Interviewer: The target is a RICIN domain-containing protein from Streptomyces, possibly a single domain of it: MATPKAVGKAGPRLDDYSRIFVNRITGNCLDHSLDKGLRSYAPNGLSYQRWTVHPYPDGTSELRNHATGACLDSDGSGLQGASCSKAATQKWVVTALADASAEIKSRTSGACLDDGDQGLRAVPCDGSNHQKWG

The starting design is a 71-residue minibinder: QQQQEEEFERMMDEFEKQYLKQNEELLKGGGLSDETYEQAQKIYREQMRIMFKAFRKNPEAMKQFLKNFQQ

Co-folded model of the target and the binder:
Amino acid sequence: MATPKAVGKAGPRLDDYSRIFVNRITGNCLDHSLDKGLRSYAPNGLSYQRWTVHPYPDGTSELRNHATGACLDSDGSGLQGASCSKAATQKWVVTALADASAEIKSRTSGACLDDGDQGLRAVPCDGSNHQKWG
Amino acid sequence: QQQQEEEFERMMDEFEKQYLKQNEELLKGGGLSDETYEQAQKIYREQMRIMFKAFRKNPEAMKQFLKNFQQ
């Protein structure tokens, strides 16, 4: 007896996924904890460095930290982890690049996540490896 | 030195299996689109290369990373 369904229709979905974000230049991970805040930090495998990416239909995403439940947030005062609120300051354009990295750009300011000698920052996008996350 | 390299490669293989397994579970639950899944796999392999370069001089950090990641 054949199964009643050989082929289901699976359309594209805007579903969550989880990953770590490793900076191409520094080798550090995007990291959030309540005692240290948002930072780039050496890879350690802990849930403080794991993020759920929730895509929205408008092409932006929420990035929620597994350990703290906080969302990546860039308001006029800086870059931080904050309570998830769907505010525009918590919407990011995560773009896959041709070199298999990702660019992470703020919806509100157009600034890119950047890691380097001055630490984790949101600064004007310049296409450099400091702004590429793998 | 040969034995250290083989252990390093074994630890890399274990990390890759765990990370790919987590992505598969997301897809089974209707997680990633096909495009995002393929991109995540490619980015995952690039991340492994970057992270394992940093771990070559610090194998205890790599062992701790793997222990934590498996939880």
């Amino acid at each position: 007896m054949a199964t009643p369904k050989a082929v289901g229709k699976a359309g594209p979905r805007l579903d969550d996924y989880s990953r770590i974000f490793v900076n191409r230049i520094t080798g550090n991970c995007l990291d959030h904890s309540l005692d240290k805040g948002l930072r780039s930090y050496a890879p350690n495998g802990l849930s403080y460095q794991r993020w759920t990416v929730h895509p929205y239909p408008d092409g932006t995403s929420e990035l929620r930290n597994h350990a703290t439940g906080a969302c990546l947030d860039s308001d006029g005062s800086g870059l931080q982890g904050a309570s998830c609120s769907k505010a525009a300051t918590q919407k990011w354009v995560v773009t896959a690049l041709a070199d298999a990295s990702a660019e992470i750009k703020s919806r509100t300011s157009g600034a890119c996540l950047d890691d380097g000698d001055q630490g984790l920052r949101a600064v004007p996008c310049d296409g450099s490896n400091h702004q590429k996350w793998g | 030195q040969q034995q250290q390299e083989e252990e390093f490669e074994r630890m890399m293989d274990e990390f890759e299996k765990q990370y790919l397994k987590q992505n598969e579970e997301l897809l089974k639950g209707g997680g990633l689109s096909d495009e995002t899944y393929e991109q995540a796999q490619k980015i995952y392999r690039e991340q492994m290369r970057i992270m394992f370069k940093a771990f070559r001089k610090n194998p205890e950090a790599m062992k701790q990373f793997l222990k934590n990641f498996q939880q």

Where do they meet?

Designer: All structures and outcomes here are computed, with no affinity measured. The binder's second helix lies across target Ile20, Val22, Arg24, Pro43, Ala100 and Gly134. Its third helix covers the target loop from Pro43 to Leu46 and reaches Arg50, while its first touches target Tyr17 and Ser18.

Interviewer: Is the variant with Q22W, Q47N and M51K an improvement or a regression?

Designer: A predicted regression from the start, with no reliable placement on the target. Binder Gln22 originally grazes target Arg50, Gln47 rests on Gly134, and Met51 lies against Ile20, Val22 and Pro43. A lysine could be costly on that nonpolar patch, but the three mutations can't be separated.

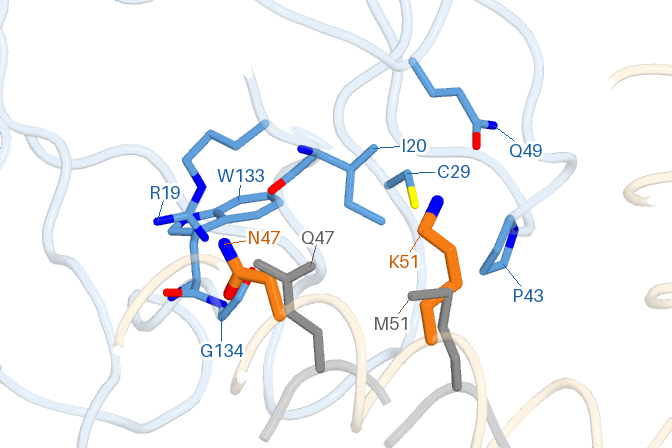
Q47N and M51K overlaid on the earlier pose near target Ile20, Pro43 and Gly134, with old side chains gray, new ones orange and target residues blue. In every panel, a dashed line is a polar contact in that particular model; the discussion ignores those that don't recur across predictions.

Interviewer: Any binding penalty from M51L?

Designer: None; it's a predicted bonus, and becomes the running best. Leucine keeps methionine's contacts with target Ile20, Val22 and Pro43, and may suit them by being nonpolar but less flexible. As the binder shifts, its Ile50 gains target Val22, while its Leu26 and Ile43 loosen from Ser18 and Ala100.

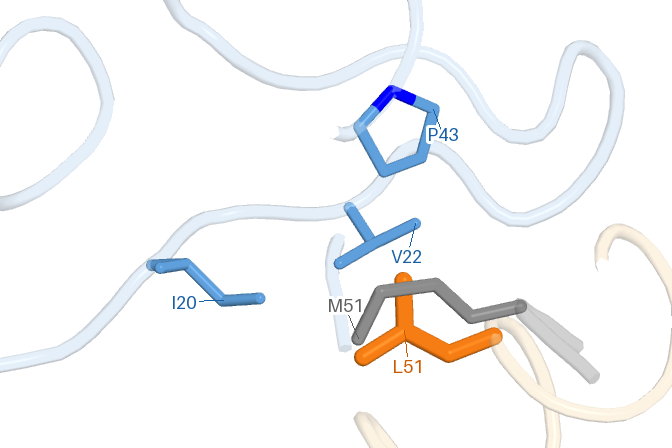
M51L with target Ile20, Val22 and Pro43.

Interviewer: Are G30E and F69L tolerated without loss of affinity?

Designer: Yes, predicted affinity even improves, so both carry forward. Binder loop position 30 makes no lasting contact either way, and Leu69 gives up phenylalanine's by now faint touch on target Gly45 and Arg50. The binder moves, and target Val22 trades binder Leu51 for Gln47. Neither new side chain's contacts explain the gain.

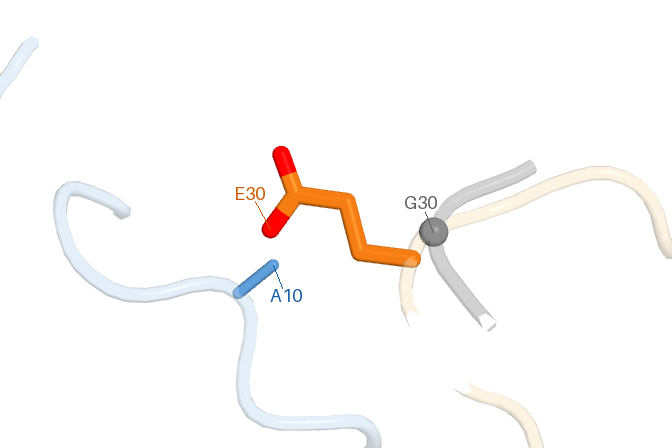
G30E near target Ala10, with the old binder overlaid on the new pose.

Interviewer: Suppose we introduce I43F, L51I and Q71L. What happens to binding?

Designer: Predicted binding falls sharply, and no dependable pose emerges. In the running best, binder Ile43 brushes target Arg19 and Ala100, Leu51 sits on Pro43, and Gln71 skims Leu46. Extra bulk at 43 or branching near the backbone at 51 might disturb the second helix's fit, though neither is isolated.

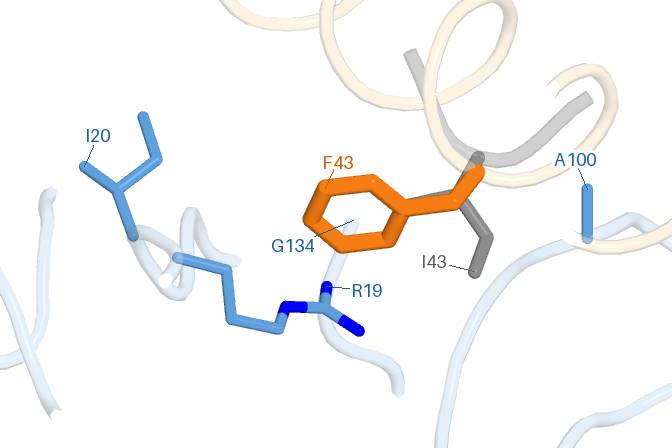
I43F overlaid on the earlier pose near target Arg19, Ile20 and Ala100.

Interviewer: Does L26W improve on the running best or fall behind?

Designer: It's a predicted improvement, and we keep it. Leucine, in the binder's first helix, only grazes target Ser18 and Arg50, and tryptophan has no consistent contact in this variant. The pose shifts, but the contacts leave the benefit unexplained.

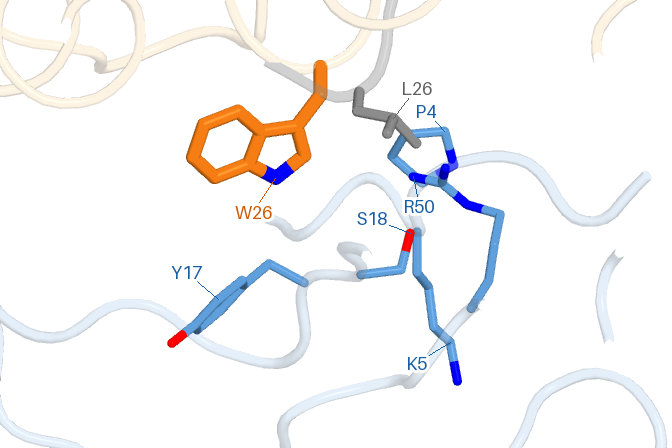
L26W with target Tyr17, Ser18 and Arg50.

Interviewer: Does I50A carry a penalty?

Designer: Yes, a large predicted one. Binder Ile50, in the second helix, spans target Val22, Asn23 and Arg24, whereas alanine reaches only Val22. The binder resettles, bringing its Leu51 onto target Val22 and its Ala54 onto Gly27, but that apparently can't replace isoleucine's coverage of the loop.

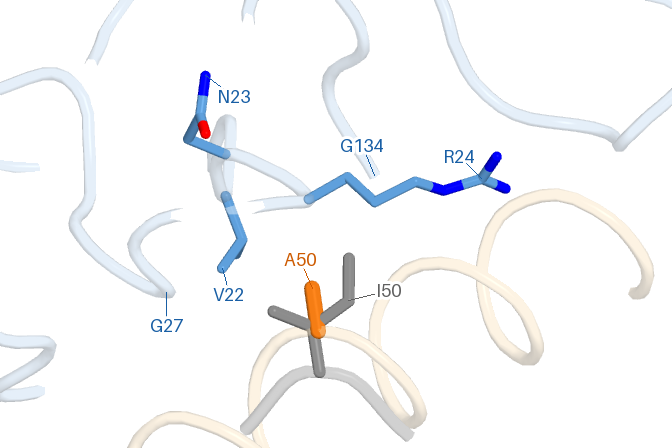
I50A with target Val22, Asn23, Arg24 and Gly27.

Interviewer: Can the design take I43V, E46F and F65K without losing affinity?

Designer: No, predicted affinity drops steeply, and the binder's position becomes uncertain. Binder Ile43 is marginal, but Glu46 forms a salt bridge with target Arg24 and touches Ala100, while Phe65 covers Pro43, Asn44 and Gly45. Removing either the charge pair or the aromatic cover could hurt.

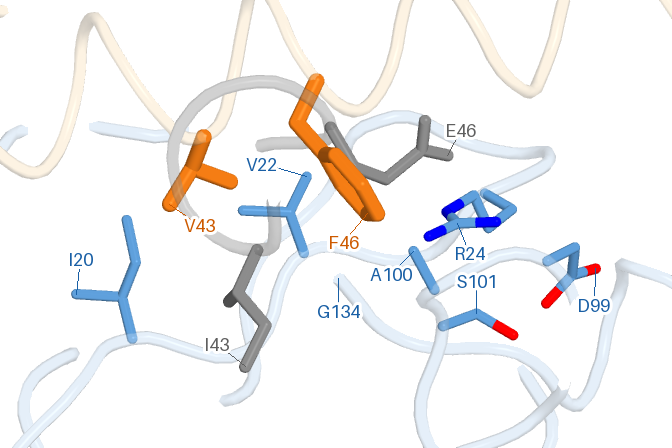
E46F and I43V near target Arg24, Asp99 and Ala100.

Interviewer: What happens to binding with N68Y?

Designer: It's predicted to decrease greatly, leaving no trustworthy pose. Binder Asn68, in the third helix, hydrogen-bonds to the backbone of target Asn44 and nestles against Gly45 and Leu46. Tyrosine is probably too long to reproduce that close polar fit.

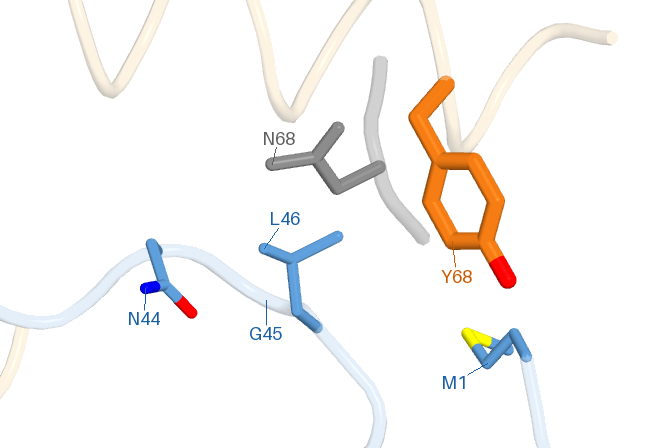
N68Y overlaid on the earlier pose near target Asn44, Gly45 and Leu46.

Interviewer: Are Q22Y and Q47Y together a step forward or back?

Designer: A big step back in the predictions, with no convincing placement. Binder Gln22 merely brushes target Met1. Gln47, however, now hydrogen-bonds to the backbone of target Ile20 and fits against Ile20, Val22 and Gly134. That makes a ring at 47 the likelier culprit, though this pair can't prove it.

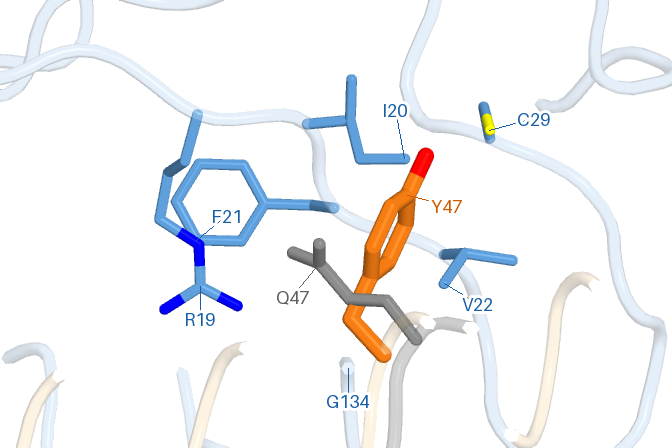
Q47Y overlaid on the earlier pose near target Ile20, Val22 and Gly134.

Interviewer: Is there a cost to Q71H?

Designer: None predicted, and no bonus either, so the running best stands. The pose shifts, but neither glutamine nor histidine at the binder's tail holds on to the target, which fits the indifferent result.

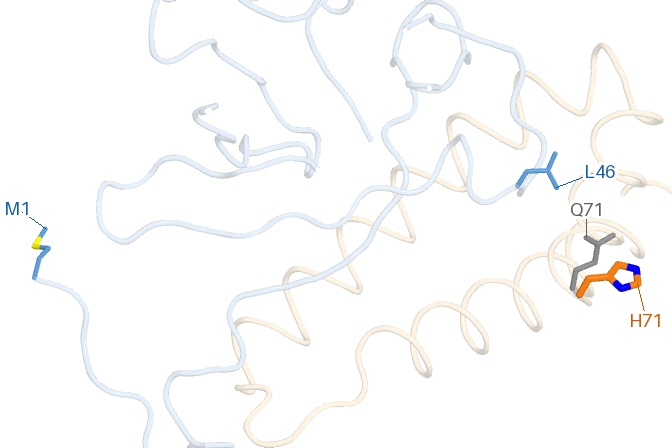
Q71H with target Met1 and Leu46.

Interviewer: Does affinity hold up with Q22F, T36Q and A61N?

Designer: Yes, it's predicted to rise, and all three join the running best. The pose adjusts, and binder position 22 goes from brushing target Met1 to resting on Arg50. Binder Gln36 gains a light touch on target Lys5 and Gly11, while position 61 stays uninvolved. An aromatic ring pairs well with arginine, so Phe22 plausibly contributes, but the credit belongs to the group.

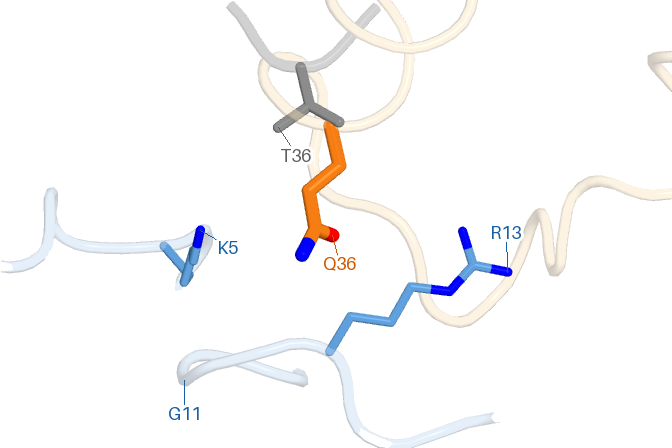
T36Q with target Lys5, Gly11 and Arg13.

Interviewer: Say we introduce Q47S, I50Y and K53R. What follows?

Designer: Predicted binding decreases heavily, and no pose is credible. Binder Lys53 has no regular partner, but Gln47 and Ile50 together cover target Ile20, Val22, Asn23, Arg24 and Gly134. Shrinking one while enlarging the other may spoil that shared surface.

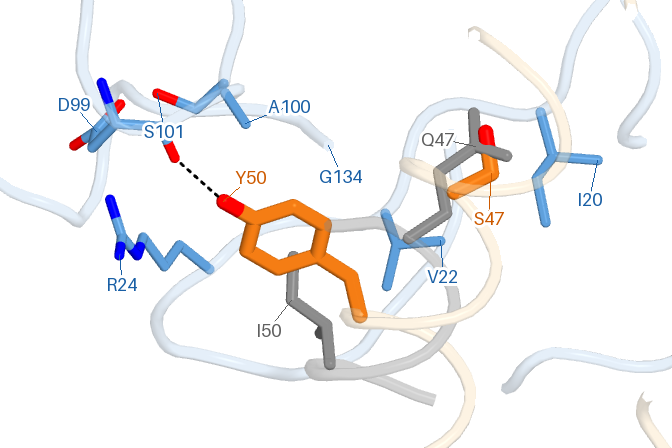
I50Y and Q47S near target Ile20, Val22, Arg24 and Gly134.

Interviewer: Is Q39M an improvement or a regression?

Designer: Neither; it's predicted to perform on par, and isn't kept. Glutamine here, in the binder's second helix, just skims target Ala100, and methionine makes no stable contact, so little seems to be at stake.

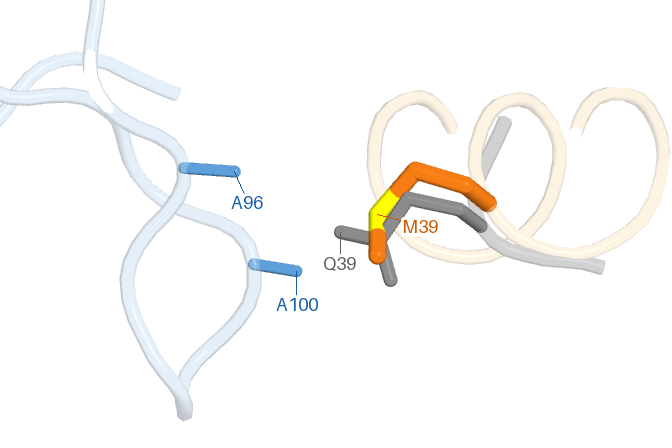
Q39M with target Ala96 and Ala100.

Interviewer: Any penalty from I50Y alone?

Designer: Yes, a heavy one in the predictions. Tyrosine keeps target Val22 and Arg24, even hydrogen-bonding to Arg24, but loses Asn23. The binder shifts, and its Gln47 stops lying against target Ile20 and Val22 as its Leu51 takes them up. The ring seems to unseat the helix, at a cost the hydrogen bond doesn't repay.

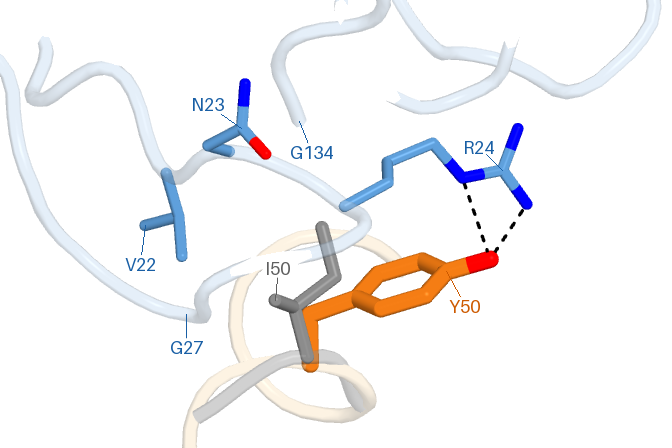
I50Y with target Val22, Asn23 and Arg24.

Interviewer: Is I50Y tolerated alongside Q39V and F52A?

Designer: No, much predicted affinity is lost. Binder Val39 drops the faint contact with target Ala100, and position 52 stays off the target. Tyr50 keeps all of isoleucine's partners, adds target Trp133 and Gly134, and hydrogen-bonds to Arg24. Yet in the shifted pose, binder Gln47 loses target Val22 and Phe22 loses Arg50. Touching more residues need not mean fitting better.

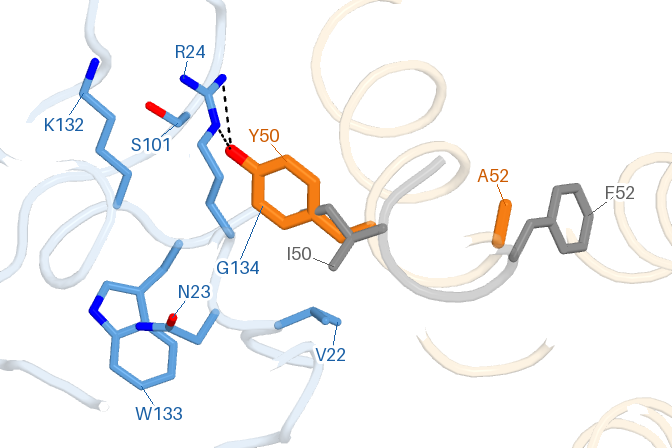
I50Y and F52A near target Val22, Arg24, Trp133 and Gly134.

Interviewer: What does Q47S do to binding by itself?

Designer: Predicted binding decreases. Serine still touches target Ile20, but its backbone hydrogen bond goes to Gly134 instead, and the Val22 contact disappears. Binder Leu51 picks up target Ile20 without making up the loss. Glutamine's length probably lets it bond and fill the space at once.

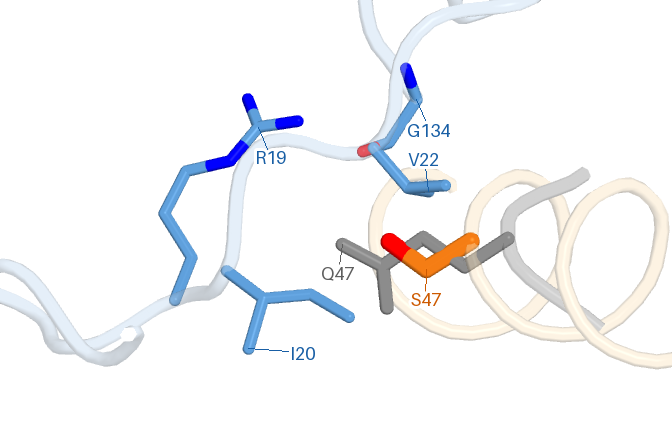
Q47S with target Ile20, Val22 and Gly134.

Interviewer: And is Q47S with K53R better or worse than the running best?

Designer: Far worse, by prediction. Binder Ser47 is left with just a hydrogen bond to the backbone of target Gly134. Arg53, unlike the lysine, bonds to the backbone of target Arg24, and the shifted binder puts its Trp26 on Tyr17 and its Leu51 on Ile20 and Val22. The drop exceeds that from Q47S alone, so K53R appears to add harm in this setting.

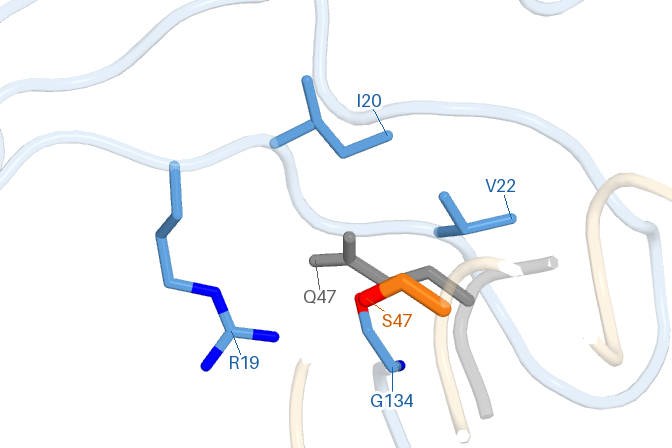
Q47S with target Arg19, Ile20, Val22 and Gly134.

Interviewer: Does binding pay a price for K42E with I50Y?

Designer: Yes, a steep predicted price. Binder position 42 loses its slight touch on target Ala100. Tyr50 again hydrogen-bonds to target Arg24 and reaches Gly134, but leaves Val22 and Asn23. The displaced binder gains a hydrogen bond from its own Asn23 to target Arg50, without recovering. Since I50Y alone does similar damage, K42E needn't be to blame.

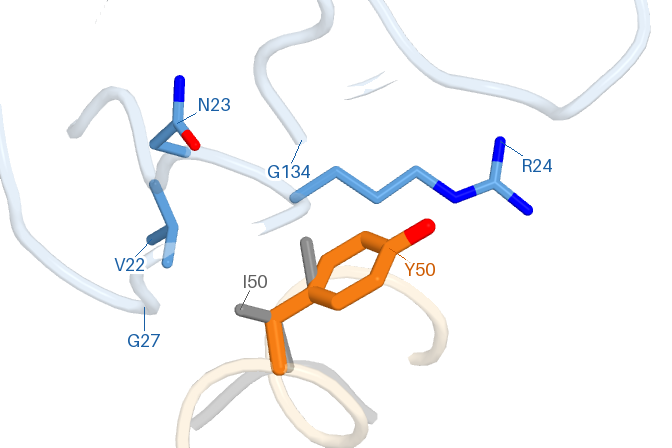
I50Y with target Val22, Asn23, Arg24 and Gly134.

Interviewer: Which design comes out best overall?

Designer: The one carrying Q22F, L26W, G30E, T36Q, M51L, A61N and F69L. It's predicted to bind far better than the start, with a confidently modelled interface: QQQQEEEFERMMDEFEKQYLKFNEEWLKGEGLSDEQYEQAQKIYREQMRILFKAFRKNPENMKQFLKNLQQ

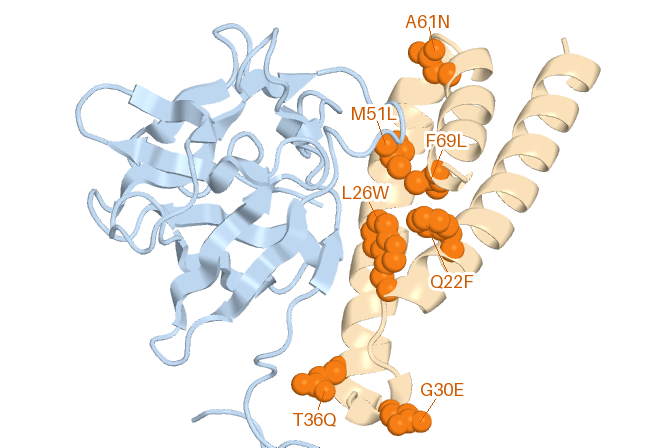
The final complex, with the target pale blue, the binder pale orange and side chains that differ from the start as orange spheres.

Interviewer: So what does this target want from a binder?

Designer: The predictions favor a closely fitted second helix. Binder Gln47 supplies a long polar side chain that bonds to the backbone of target Ile20, Ile50 a branched nonpolar one across Val22 to Arg24, and Leu51 a nonpolar cover for Pro43. Binder Glu46 pairs with target Arg24, although binder Arg49 puts a like charge nearby.

On the third helix, they favor compact Asn68 bonding to the backbone of target Asn44, with Phe65 covering the same loop. On the first, aromatic Phe22 and Trp26 both end up against target Arg50, with Trp26 also on Ser18. The evidence for Phe22, Glu46 and Phe65 comes only from contacts and grouped mutations.

The predictions argue against alanine or tyrosine at binder position 50, serine at 47 and tyrosine at 68, and suggest caution with a charge at 51 or 65. Positions 39 and 71 look more forgiving. At this site, they favor preserving the helix's fit over adding a hydrogen bond that disturbs it.